The target is an endoflagellar protein from unclassified Acidobacteriota, possibly a single domain of it.

Target sequence: MIVVKKINGQEIVVNCELIETIEFTPHAVMCLTTGEKLIVDETRNDLLKKIIDYKRTIHQRPEAMGWI

Starting nanobody, numbered sequentially along the chain: QVQLVETGGGLVQAGGSLRLSCAASGNIRAISTMGWFRQAPGKQRELVAAIDTRLTPEYADSVKGRFTISRDNTKGSVYLQMNSLKPEDTAVYYCAALTPIRPGLYNLYWGRGTQVTVSS

Nothing here is measured in a lab: both the structures and the effects of the edits are computed predictions.

The first variant makes A96I, A97W and L108R in the nanobody's CDR3. Ala96 rests on the target's Trp67, which Ala97 grazes. Leu108 lies against the target's Val3, Glu11 and Val13, its backbone hydrogen-bonding to Gln10 and Glu11. The predicted verdict is strongly destabilizing for binding. No reliable pose emerges, perhaps because the larger residues crowd Trp67 or because arginine brings charge to the valines.

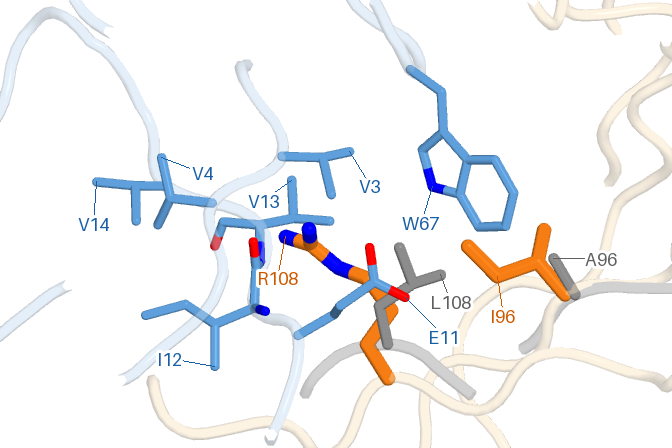
L108R and A96I overlaid on the parent's pose near target Val3, Glu11, Val13 and Trp67, with old side chains gray, new ones orange and target residues blue. In every panel, a dashed line is a polar contact in that particular model; only those that persist from model to model count as bonds in the text.

G35Y changes a CDR1 glycine that brushes the target's Trp67, and G104R changes a CDR3 glycine whose backbone hydrogen-bonds to that of the target's Asn15. Next to the parent, this variant is predicted to bind far worse. The model cannot place it with confidence. Either site may lack room for a large side chain.

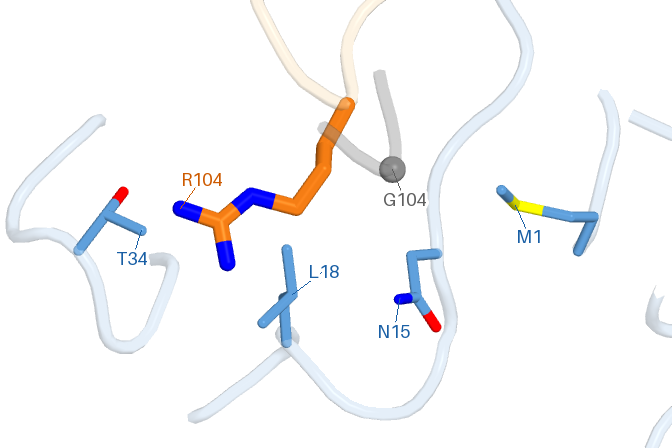
G104R near target Met1, Asn15, Leu18 and Thr34.

Y106V, L108T and Y109N all fall in CDR3. Tyr106 covers the target's Met1 and Val13 and shares a backbone hydrogen bond with Val13. Leu108 also sits on Val13, while Tyr109 skims the target's Gln10. The binder carrying these edits shows a large loss of predicted affinity. Its pose is uncertain, but smaller side chains would plausibly leave the target's hydrophobic surface poorly covered.

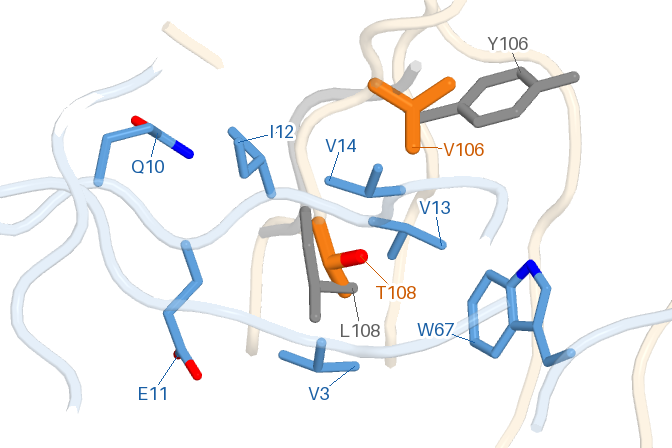
L108T and Y106V overlaid on the parent's pose near target Val3, Glu11 and Val13.

A96P, Y106R and N107F alter the alanine on the target's Trp67, the tyrosine on its Met1 and Val13, and an asparagine lightly touching its Gln10, Glu11 and Ile12. Once they are made, the modelled interaction is badly undermined, with no dependable pose. Proline may disturb the strand entering CDR3, and arginine seems a poor match for nonpolar partners.

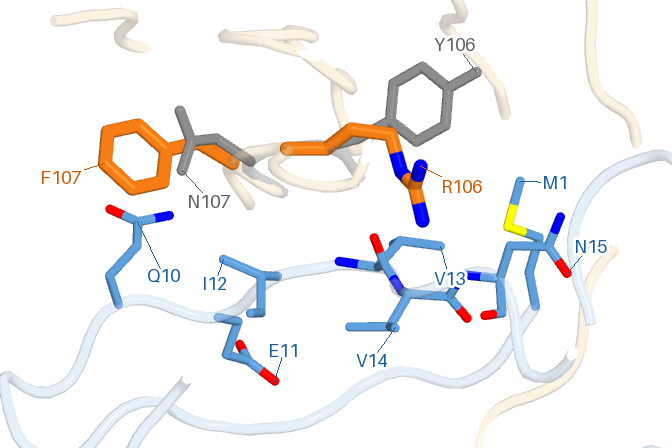
Y106R and N107F overlaid on the parent's pose near target Met1, Ile12 and Val13.

E58Y replaces a CDR2 glutamate that grazes the target's Ala64 and Gly66. It comes with G104D and L108T, at the contacts with the target's Asn15 and valines. In a word, the prediction is worse. The placement is unresolved, so nothing explains why this loss is milder than the earlier ones.

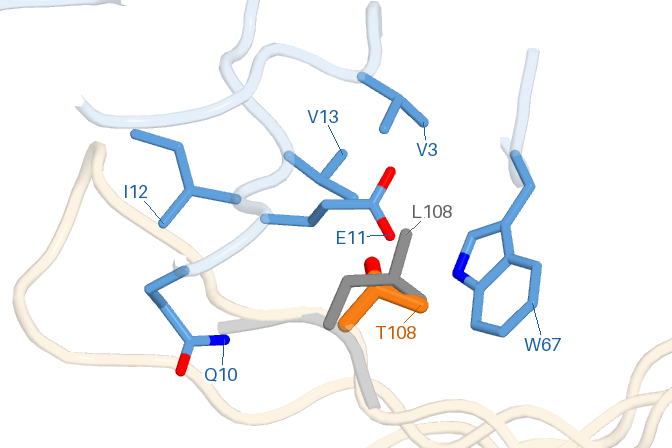
L108T overlaid on the parent's pose near target Val3, Glu11 and Val13.

A96Y, G104N and Y109N revisit the binder residues beside the target's Trp67, Asn15 and Gln10, respectively. Introducing them sharply decreases predicted affinity. No convincing complex forms, and crowding at position 96 or 104 is a possible cause.

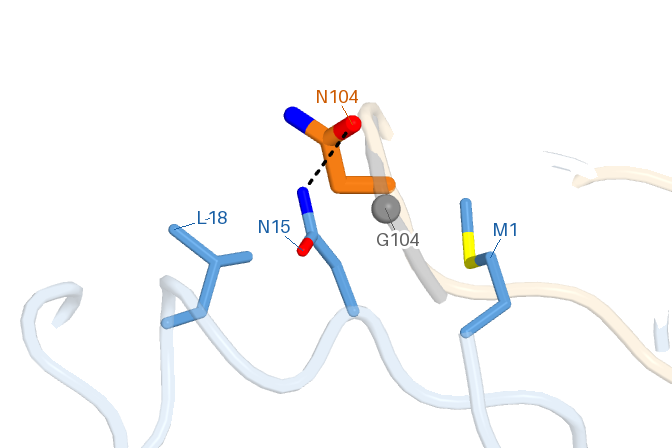
G104N near target Met1, Asn15 and Leu18.

T33I changes a CDR1 threonine that lies against the target's Trp67. Alongside it, P57A in CDR2 and T99V in CDR3 change residues with no consistent target contact. The computed verdict is stabilizing for binding, and this variant becomes the parent.

Ile33 only brushes Trp67, and Ala57 and Val99 still make no lasting contact. Elsewhere, the binder's Leu105 reaches the target's Leu32, while Ala96 loses its packing on Trp67 and Leu108 its hydrogen bond to Gln10. These contacts do not readily explain the gain, which may come from a subtle reshaping of the loops.

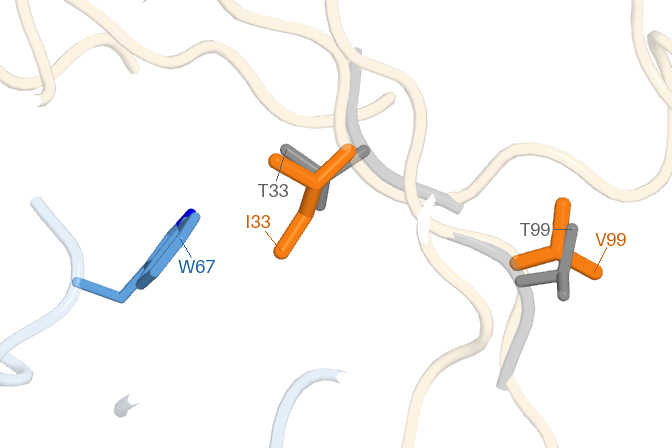
T33I and T99V with target Trp67.

I101P, G104D and L105A alter CDR3, where Ile101 skims the target's Ile12, Gly104 bonds to its Asn15, and Leu105 nestles against its Val14 and Leu32. Compared with the new parent, the variant is expected to bind much worse. The model finds no firm pose. Alanine probably cannot fill the leucine's space, and the other edits may distort the loop.

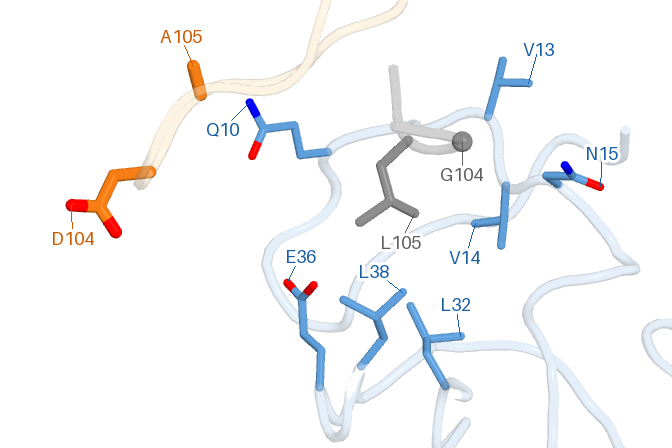
L105A and G104D overlaid on the parent's pose near target Val14, Asn15 and Leu32.

E58L replaces a glutamate that now lies against the target's Ile68 and hydrogen-bonds to its backbone. P103N and G104A change a proline grazing the target's Leu18 and the glycine at its Asn15. This binder shows a steep drop in predicted affinity. Its position is uncertain, but a leucine side chain cannot hydrogen-bond, and even alanine may restrict a backbone shape that glycine allows.

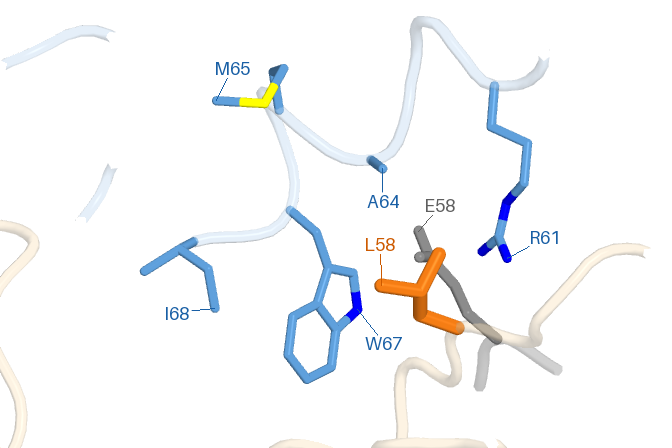
E58L near target Arg61, Trp67 and Ile68.

Y59D, L98V and L108F come together. Tyr59 in CDR2 lightly touches the target's Arg61 and Ile68, Leu98 in CDR3 bridges its Val13 and Trp67, and Leu108 covers its Val3, Glu11 and Val13. With these edits, the predicted interaction is greatly weakened, leaving no trustworthy pose. Both leucine replacements are hydrophobic, so any trouble there probably lies in shape.

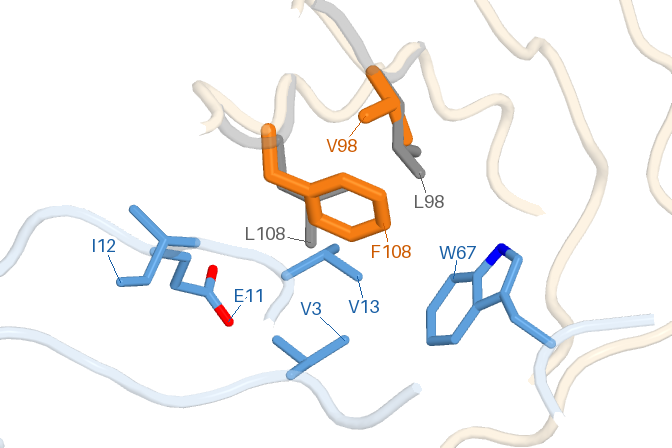
L108F and L98V overlaid on the parent's pose near target Val3, Val13 and Trp67.

Y59R and L98F again change the tyrosine near the target's Arg61 and the leucine between its Val13 and Trp67. The prediction, in short, is far worse, and the docking stays unsettled. Position 98 may need leucine's particular size, although both variants that change it also remove Tyr59.

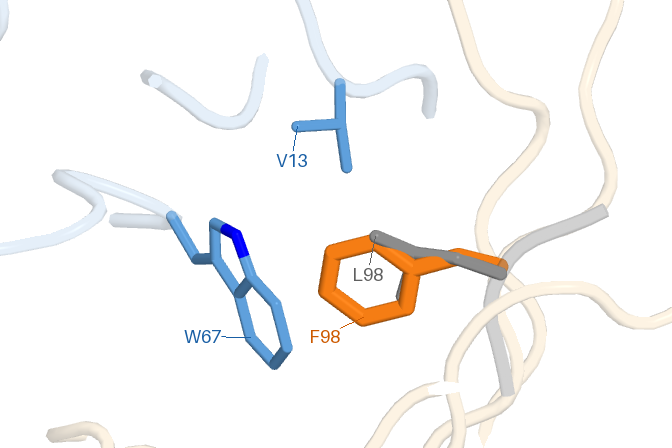
L98F with target Val13 and Trp67.

E58M and L105I replace the glutamate bonded to the target's Ile68 and the leucine on its Val14 and Leu32. Introducing the pair greatly lowers predicted affinity. There is no clear pose to inspect. Methionine would give up the hydrogen bond, and isoleucine's earlier branching may fit this patch poorly.

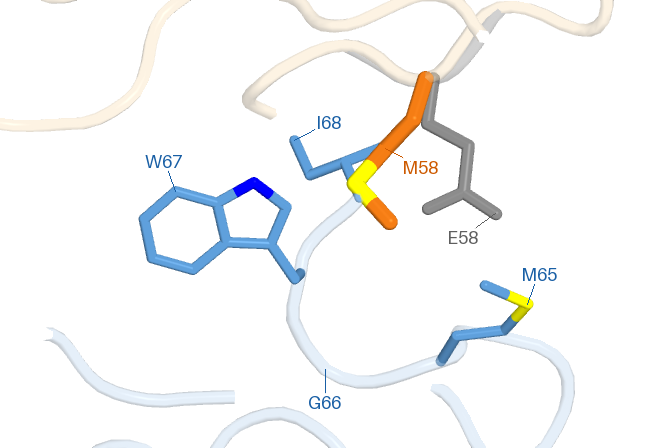
E58M overlaid on the parent's pose near target Gly66, Trp67 and Ile68.

E58D, G104K and L105R change the binder's contacts with the target's Ile68, Asn15 and Val14–Leu32 patch, respectively. The modelled effect is strongly destabilizing for binding, with no credible pose. Aspartate keeps the charge but may fall short of Ile68, while arginine puts charge against hydrophobic residues.

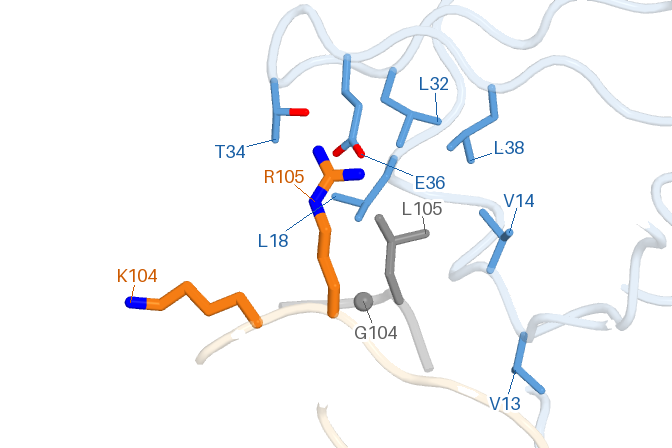
L105R and G104K overlaid on the parent's pose near target Val14, Leu32 and Glu36.

R102N replaces a CDR3 arginine that forms a salt bridge with the target's Glu36. It comes with Y106F and L108D, whose original residues both lie on the target's Val13. Against the parent, this variant is predicted to bind far less well, and it cannot be placed reliably. Asparagine cannot keep the salt bridge, and Asp108 might be repelled by the target's Glu11.

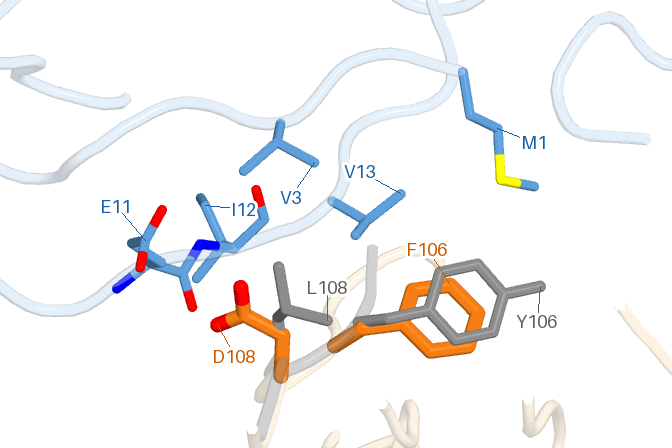
L108D and Y106F overlaid on the parent's pose near target Met1, Glu11 and Val13.

R102K and L108I change the arginine paired with the target's Glu36 and the leucine on its Val3, Glu11 and Val13. The binder carrying them shows a large gain in predicted affinity and becomes the parent.

Lys102 keeps the salt bridge and also packs against Glu36. Ile108 stays on Glu11 and Val13 but gives up Val3 and the backbone bond to Glu11. The binder's framework Arg45 gains a salt bridge to Glu11, its Glu58 now leans on Trp67, and its Leu105 reaches Glu36. Keeping the chemistry while adjusting the shape may let the whole nanobody seat better, though neither edit is tested alone.

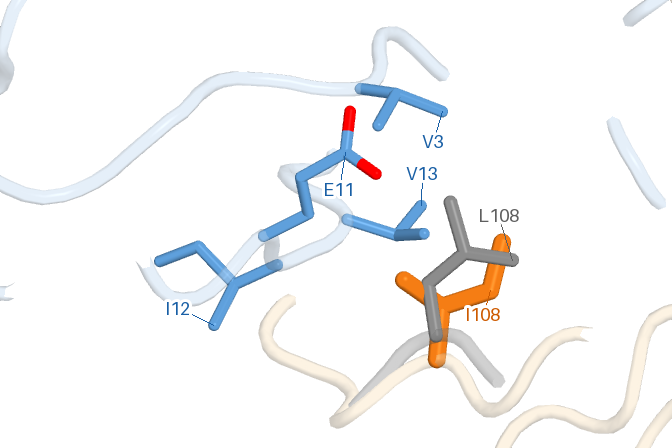
L108I near target Val3, Glu11, Ile12 and Val13.

T56G, A57P and E58N fall in CDR2. Thr56 grazes the target's Ile68, and Ala57 has no regular contact. Glu58 lies against the target's Trp67 and Ile68 and hydrogen-bonds to the backbone of Gly66, Trp67 and Ile68. After these edits, the predicted interaction is weakened.

Asn58 keeps only the Trp67 packing, and neither Gly56 nor Pro57 holds a steady contact, although the binder's Ile101 now settles on the target's Ile12. The lost hydrogen bonds are a likely cost, suggesting that both glutamate's reach and its carboxylate matter.

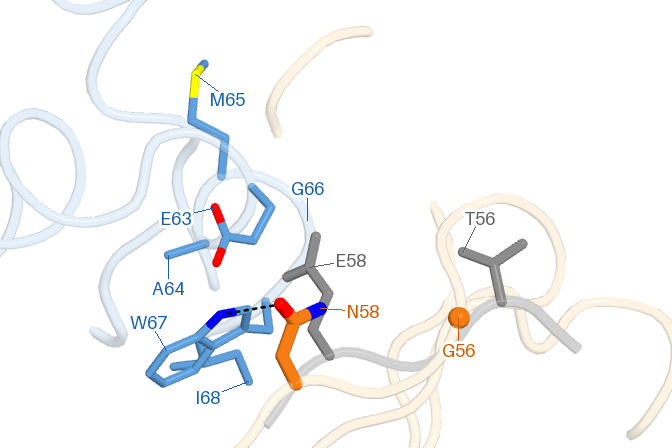
E58N and T56G near target Gly66, Trp67 and Ile68.

G104L, Y106W and I108F enlarge the residues at the target's Asn15, its Met1 and Val13, and its Glu11 and Val13, respectively. Summed up, the prediction is much worse. No pose stands out, possibly because the added bulk keeps CDR3 from lying close to the target's backbone.

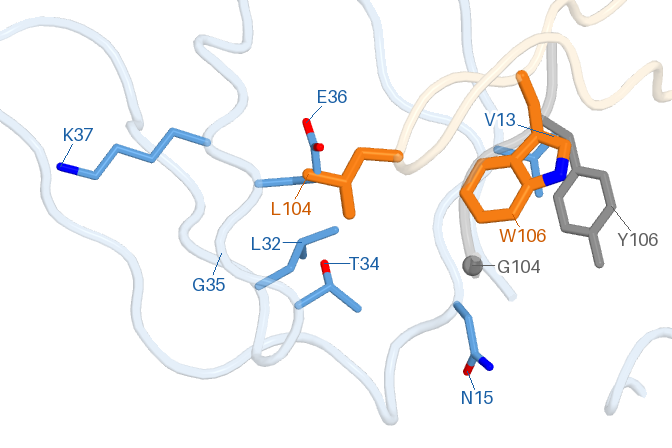
G104L and Y106W overlaid on the parent's pose near target Val13, Asn15 and Leu32.

The best design carries T33I, P57A, T99V, R102K and L108I. It is predicted to bind far better than the start, with moderate confidence in its interface.

Final sequence: QVQLVETGGGLVQAGGSLRLSCAASGNIRAISIMGWFRQAPGKQRELVAAIDTRLTAEYADSVKGRFTISRDNTKGSVYLQMNSLKPEDTAVYYCAALVPIKPGLYNIYWGRGTQVTVSS

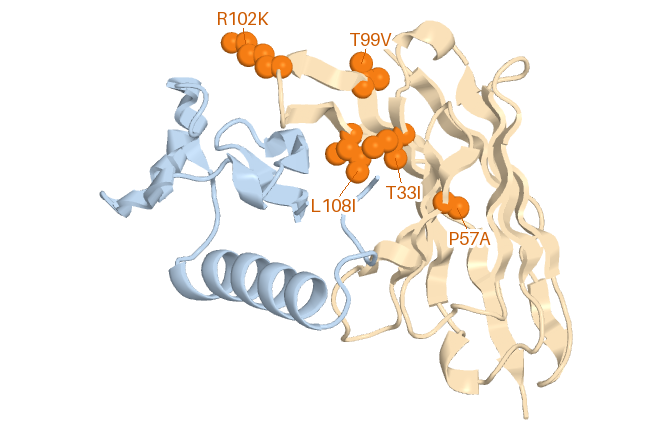
The final complex, with the target pale blue, the binder pale orange and side chains that differ from the start as orange spheres.

The predictions favor a snug hydrophobic fit at two neighboring sites. The target's Trp67 is surrounded by the binder's Ile33, Phe37, Leu47 and Leu98. Along the target's strand from Glu11 to Val14, Leu98, Tyr106 and Ile108 cover Val13, while Leu105 fills the patch formed by Val14, Leu32 and Leu38. Backbone hydrogen bonds from the binder's Gly104 and Tyr106 to the target's Asn15 and Val13 secure CDR3.

Around this core, the favored design pairs Lys102 with the target's Glu36, Arg45 and Trp110 with its Glu11, and Asp61 with its Arg61. A glutamate at binder position 58 holds the target's C-terminal backbone.

The predictions argue against replacing the binder's Gly104, Glu58 or Tyr106, enlarging Ala96, swapping either leucine at 98 or 105, or putting polar or aromatic side chains at 108. Every variant combines edits, so these cautions are inferences, but overall the modelled target prefers small changes of shape that preserve charge and hydrophobic cover.